Mutating a minibinder against an ApaG domain-containing protein

The target, an ApaG domain-containing protein from Verrucomicrobiota: MTVPFDLLPGLTATVDDVAYDPTRPAPPDRPHPFVYHVSIHNGSEETVNIFGRKWIVRDTDGDTLVVEGDGVVGQFPKLEPGQTFSYNSYHVIKAESTATGSFFGTTTQGRPVFVRIPRFEMHPPMLA

The starting minibinder, 77 residues long: MPLSPEELEELKKEFGEEMKKRFSPEELKKLYGDNEDAEGLLIVVGYFLQLVVKKAGPERRDRKVIRAFFSFLEENQ

Co-folded model of the target and the binder:
Amino acid sequence: MTVPFDLLPGLTATVDDVAYDPTRPAPPDRPHPFVYHVSIHNGSEETVNIFGRKWIVRDTDGDTLVVEGDGVVGQFPKLEPGQTFSYNSYHVIKAESTATGSFFGTTTQGRPVFVRIPRFEMHPPMLA
Amino acid sequence: MPLSPEELEELKKEFGEEMKKRFSPEELKKLYGDNEDAEGLLIVVGYFLQLVVKKAGPERRDRKVIRAFFSFLEENQ
Repeated sequence: MTVPFDLLPGLTATVDDVAYDPTRPAPPDRPHPFVYHVSIHNGSEETVNIFGRKWIVRDTDGDTLVVEGDGVVGQFPKLEPGQTFSYNSYHVIKAESTATGSFFGTTTQGRPVFVRIPRFEMHPPMLA
Repeated sequence: MPLSPEELEELKKEFGEEMKKRFSPEELKKLYGDNEDAEGLLIVVGYFLQLVVKKAGPERRDRKVIRAFFSFLEENQ
């Protein structure tokens, strides 16, 4: 099965910070909010538009949360060569978890591209 | 120029039919649903965008088309 997306050399993502923030809203069954800060840097020679993301958050109990959809924080960033888009959001978890994800986009020539987000861990406090 | 709601629904219908030509029902269930990483989503969105370029041109990859794609996924789980 051929994957119609390409990696674009120089288009990268970084996880700039991950921090526990108990002031964020969380449901009772996932009571631990973790704020993450990410950046998308376009080190390529092409302009790209980011149109979506997918996150997979898996805990040590084997439970999985999938977060996917259009845009990032309600925006569709257009990144000219050398530009960076940075944002924060959060995941809610119940137990130690690993987040993986990708951003999806196109070049102005219409080629689909993606960028993987570096994996990160979230270690909630032992107290309830 | 954004596609009309009628054009978006026709695009979703055509996309569904093209996917049925390429994949078995069992494969489609995996591709449209959750998987352990982004592989299924990468495959599905890639084919969708190829169809959009083919039928409407690359400039038609706007927010409404992307929302239609995610609406299609919700409808076909």

The target's site spans strands bearing aromatic Phe51, Phe104 and Phe114 and charged Lys54, Arg58, Glu68 and Asp70, along with loops and the N-terminal tail. All structures and binding effects here are predicted by computation, not measured.

Problem: What happens with tryptophan in place of the binder's loop residue Asp37 and methionine in place of Ile66, in helix 4?

Solution: Predicted affinity is lower. Asp37 grazes the target's Lys54 and Ile56, while Ile66 rests against its Phe51, Asp70 and Phe76. The mutant has no reliable pose, and neither mutation can be blamed alone.

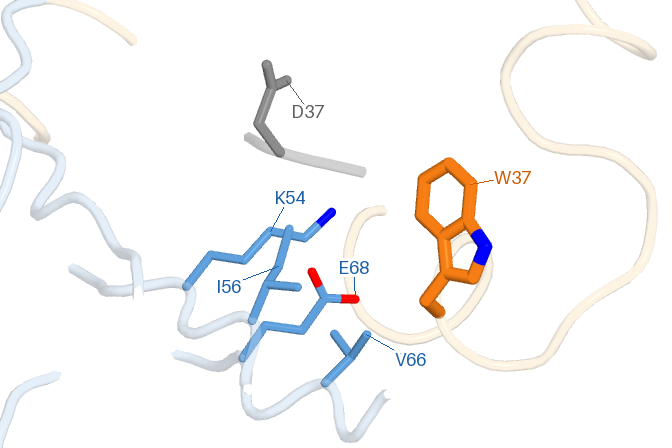
Tryptophan (orange) in place of Asp37 (gray), overlaid on the earlier pose, with target Lys54, Ile56, Val66 and Glu68 (blue). Each close-up shows one of several predicted models, with close polar atoms joined by dashes; the description keeps to bonds found in a majority of the models.

Problem: How does glutamate fare in place of Ile43, in the binder's helix 3?

Solution: It is expected to reduce affinity. Isoleucine touches the target's Met1 and Val3, nonpolar neighbors that probably disfavor a charge, though the mutant's placement is uncertain.

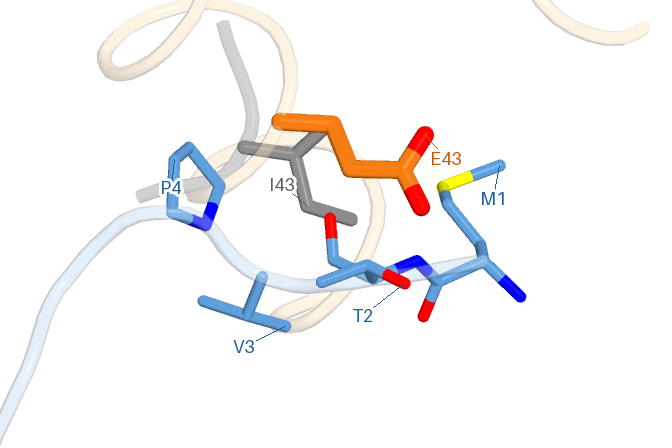
Glutamate in place of Ile43, overlaid on the earlier pose, with target Met1 through Pro4.

Problem: What about phenylalanine in place of Leu42, in helix 3, with asparagine in place of Arg63, in helix 4?

Solution: The pair has lower predicted affinity. Leucine meets the target's Phe5 and Phe114, and arginine its Phe76. Without a dependable model of the mutant, the cause stays open.

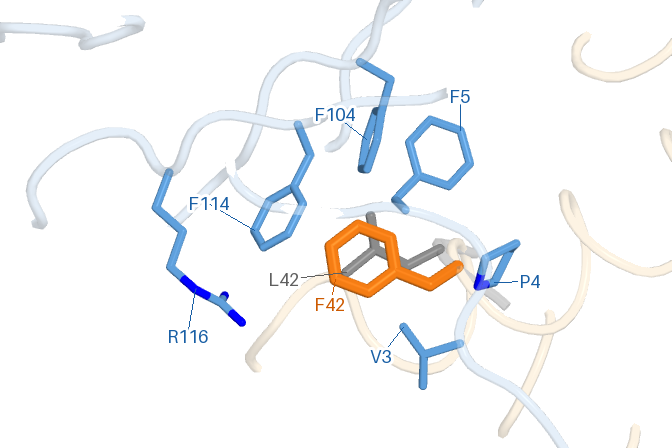
Phenylalanine in place of Leu42, with target Phe5, Phe104 and Phe114.

Problem: And aspartate alone in place of Leu42?

Solution: Predicted affinity is lower, and no clear binding mode emerges. A short, charged side chain likely makes a poor partner for the target's Phe5 and Phe114.

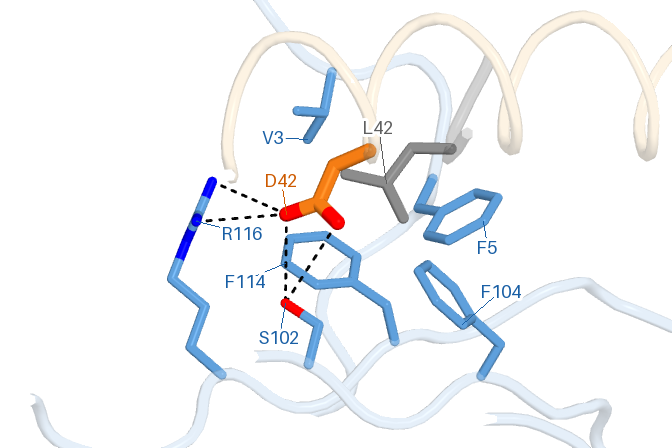
Aspartate in place of Leu42, with target Phe5, Phe104 and Phe114.

Problem: What does histidine do in place of Asp37?

Solution: This mutation is expected to reduce affinity. The mutant's pose is unresolved, and aspartate's glancing contact with target Lys54 and Ile56 explains little. Both replacements here remove a negative charge near that lysine, which may matter.

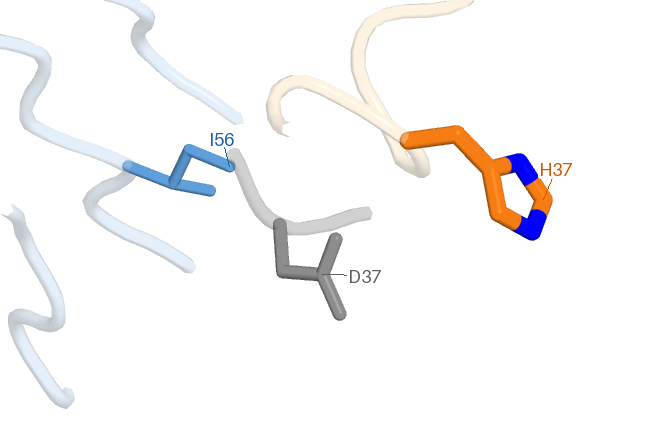
Histidine in place of Asp37, overlaid on the earlier pose, with target Ile56.

Problem: What follows from leucine in place of Arg63?

Solution: Predicted affinity is lower, with no trustworthy pose. Arginine lies against the target's Phe76. Leucine also suits aromatic rings, so arginine's reach or charge may be what is missing.

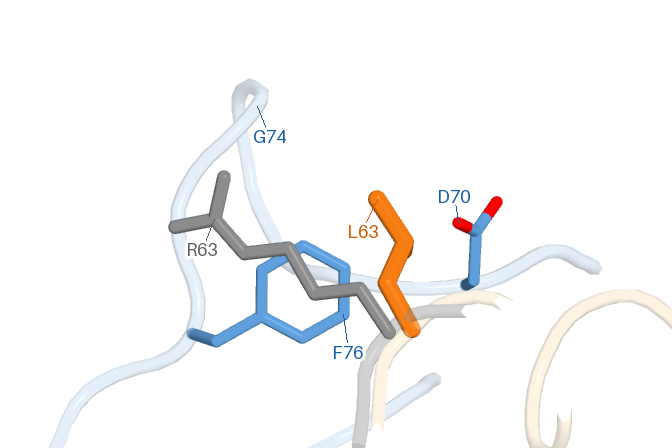
Leucine in place of Arg63, with target Asp70, Gly74 and Phe76.

Problem: How does helix 4 respond to tryptophan in place of Ile66?

Solution: Predicted affinity is about the same. Tryptophan keeps the target's Phe51 and trades Asp70 and Phe76 for Phe104, while binder Phe23 leaves target Met1. Gains and losses perhaps cancel, and isoleucine stays.

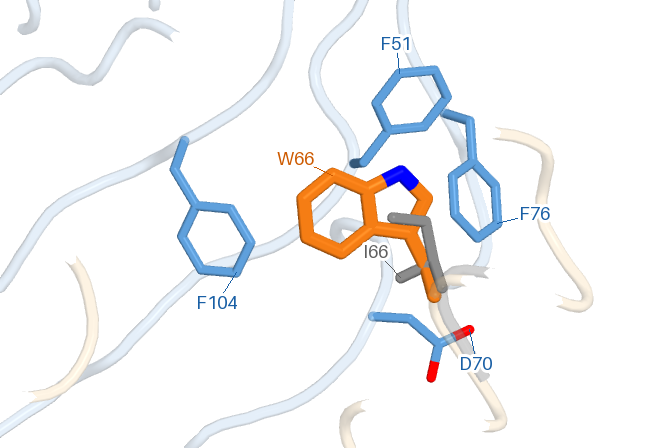
Tryptophan in place of Ile66, with target Phe51, Asp70, Phe76 and Phe104.

Problem: What comes of arginine in place of Glu39, in helix 3?

Solution: The reversed charge is expected to reduce affinity. Glutamate has no lasting target contact, and the mutant cannot be placed reliably. Repulsion from the target's nearby Arg116 is one possibility.

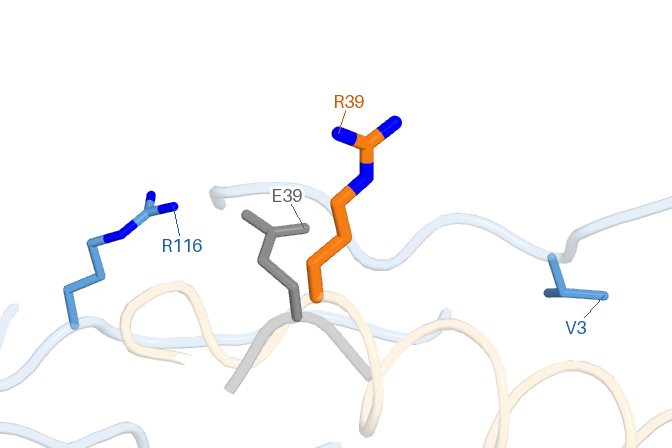
Arginine in place of Glu39, with target Val3 and Arg116.

Problem: What about tyrosine in place of Phe23, in a binder loop?

Solution: Predicted affinity is lower. Phenylalanine leans on the target's Met1, and an added hydroxyl may sit badly there, although the mutant's pose is too uncertain to tell.

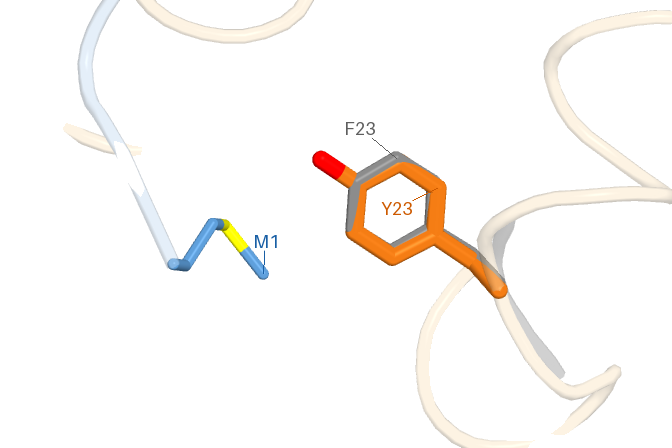
Tyrosine in place of Phe23, overlaid on the earlier pose, with target Met1.

Problem: Still on the starting design, how does phenylalanine fare in place of Leu41, in helix 3?

Solution: Predicted affinity is much higher, making this the best design so far. Both side chains touch the target's Lys54 and Phe104, but the ring plausibly fits better between the lysine's carbon chain and the aromatic neighbor.

Elsewhere, binder Glu36 gains a backbone hydrogen bond to target Arg58 and contact with target Thr64. Some contacts lapse, including that of binder Leu42 with target Phe5.

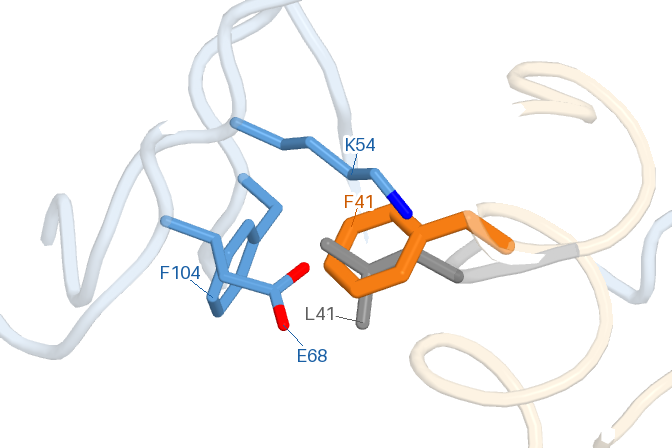
Phenylalanine in place of Leu41, with target Lys54, Glu68 and Phe104.

Problem: With Phe41 carried forward, what does leucine do in place of Phe23?

Solution: It is expected to reduce affinity sharply. Leucine still reaches target Met1, but binder Asn35 and Glu36 lose their backbone hydrogen bonds to target Lys54 and Arg58. Taken with tyrosine, this suggests that phenylalanine's exact shape helps seat the binder.

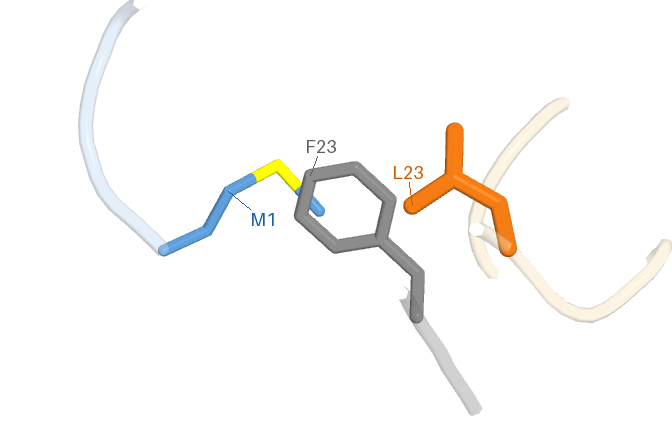
Leucine in place of Phe23, with target Met1.

Problem: What happens with aspartate in place of Glu59, in the loop after helix 3?

Solution: Predicted affinity is essentially unchanged, so glutamate stays. A salt bridge to target Lys78 and contact with target Thr108 give way to a hydrogen bond with target Asn49, apparently an even exchange.

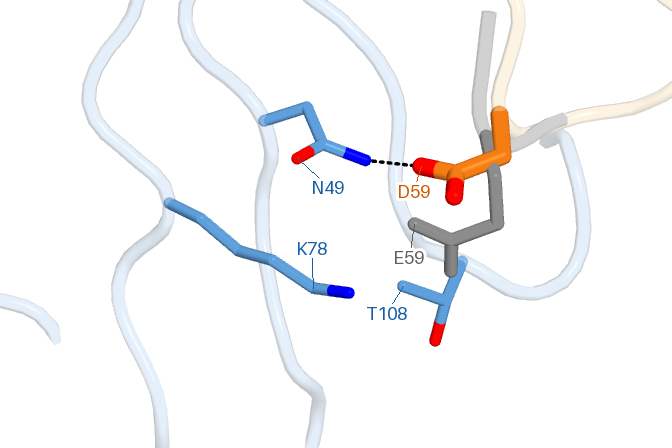
Aspartate in place of Glu59, with target Asn49, Lys78 and Thr108.

Problem: How about threonine in place of Val53, in helix 3?

Solution: Predicted affinity is much lower. Valine sits against target Gly110, whereas threonine finds no stable partner, and the backbone hydrogen bonds from binder Asn35 and Glu36 disappear. A hydroxyl left unpaired at the interface may be costly.

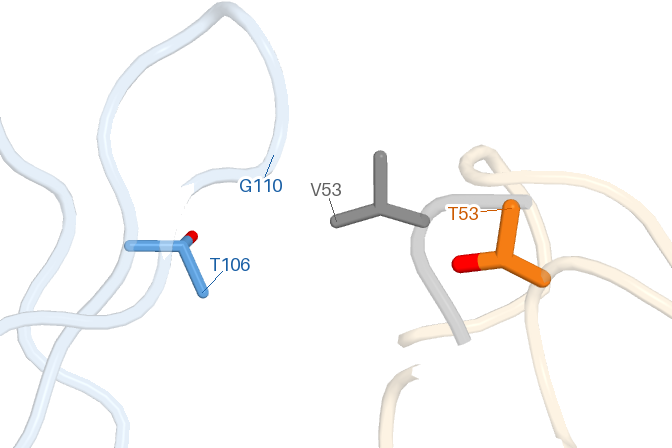
Threonine in place of Val53, with target Thr106 and Gly110.

Problem: What is the effect of glutamine in place of Phe41?

Solution: It is expected to reduce affinity greatly. Glutamine hydrogen-bonds to target Ser102 but gives up the ring's contacts with target Lys54 and Phe104, and binder Glu36 loses its backbone bond to target Arg58. Alongside leucine, this points to a preference for a broad nonpolar surface.

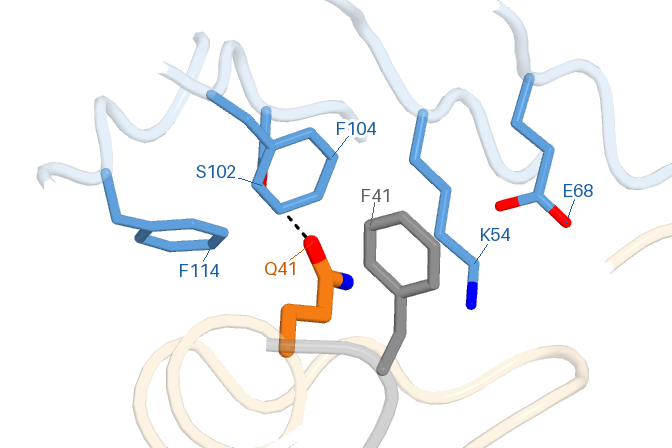
Glutamine in place of Phe41, with target Lys54, Ser102 and Phe104.

Problem: What does lysine do in place of Asn35, in the loop before helix 3?

Solution: Predicted affinity is higher, and this mutant becomes the best design so far. The backbone hydrogen bond to target Lys54 survives, while the long, positive side chain adds a salt bridge to target Glu68, the likely source of the gain.

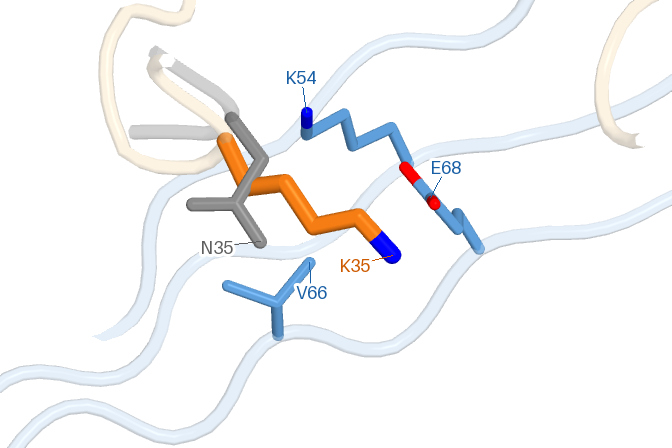
Lysine in place of Asn35, with target Lys54, Val66 and Glu68.

Problem: In the binder carrying Phe41 and Lys35, how does threonine fare in place of Val53?

Solution: Here it is expected to enhance affinity, and it is kept. Valine touches target Thr106 and Gly110, while threonine holds on to Gly110 and hydrogen-bonds to its backbone. Binder Ile66 also regains target Phe76, though binder Glu59 loses its salt bridge.

A satisfied hydroxyl could explain the reversal. Only Lys35 separates the two threonine mutants, and the contacts do not show how it exerts this influence.

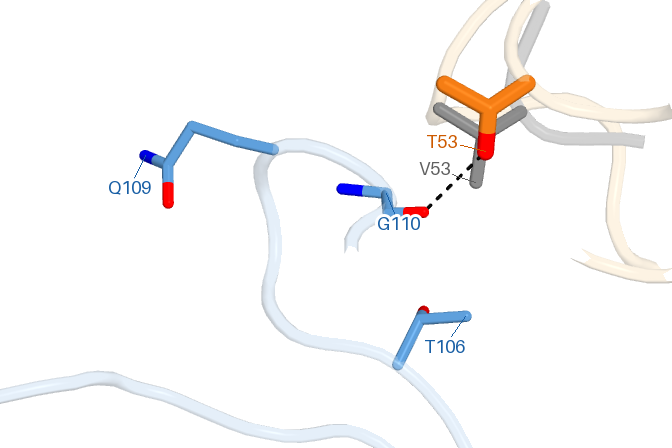
Threonine in place of Val53, with target Thr106, Gln109 and Gly110.

Problem: What follows from leucine in place of Ala38, in helix 3, together with isoleucine in place of the loop residue Arg61?

Solution: Predicted affinity is higher, and both are kept. Alanine only brushes target Ile56, whereas leucine reaches the target's Lys54, Gly101 and Ser102. Isoleucine retains arginine's contact with target Phe51 but drops target Thr106. Fuller nonpolar packing may help, though neither mutation can be credited alone.

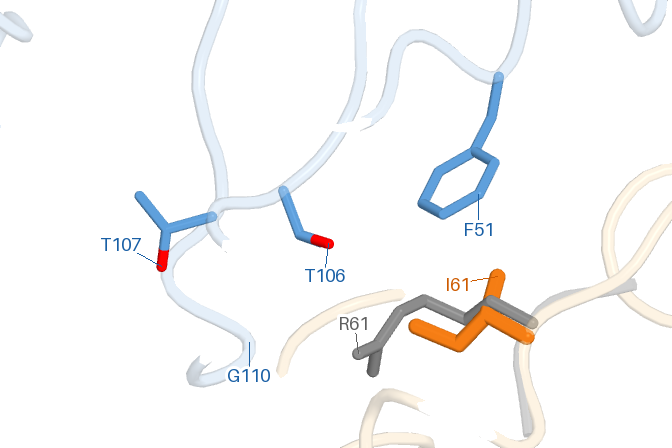
Isoleucine in place of Arg61, with target Phe51 and Thr106.

The best design overall carries Lys35, Leu38, Phe41, Thr53 and Ile61, and its predicted affinity is much higher than the starting design's.

Its sequence: MPLSPEELEELKKEFGEEMKKRFSPEELKKLYGDKEDLEGFLIVVGYFLQLVTKKAGPERIDRKVIRAFFSFLEENQ

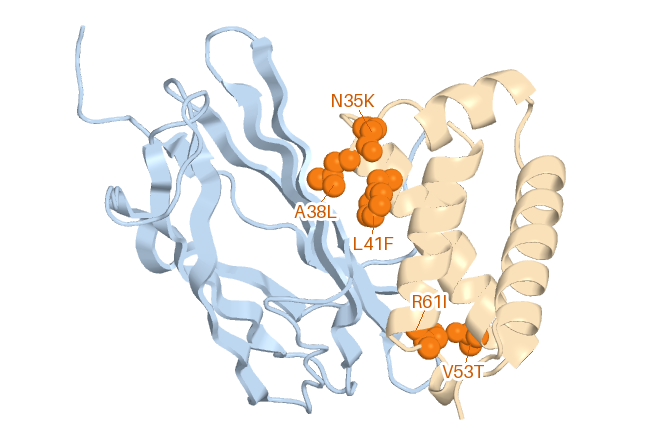
The final complex, with the target pale blue, the binder pale orange and side chains that differ from the start as orange spheres.

Against this target, the predictions favor a nonpolar face on binder helix 3: an aromatic ring at 41 against target Lys54 and Phe104, leucine at 42 beside target Phe114, and isoleucine at 43 along the target's N-terminal tail. Binder Phe23 covers target Met1, and a large nonpolar residue at 66 meets target Phe51. The binder's Leu38 and Ile61 are supported only as a pair.

Around that core, they favor polar groups with partners: lysine at 35 for target Glu68, arginine at 63 for target Asp70 and Phe76, a backbone at 35 and 36 that bonds to target Lys54 and Arg58, and threonine at 53 only when it can bond to target Gly110. They disfavor acids at binder positions 42 and 43, glutamine at 41, histidine at 37, arginine at 39, leucine at 63, and either tyrosine or leucine at 23.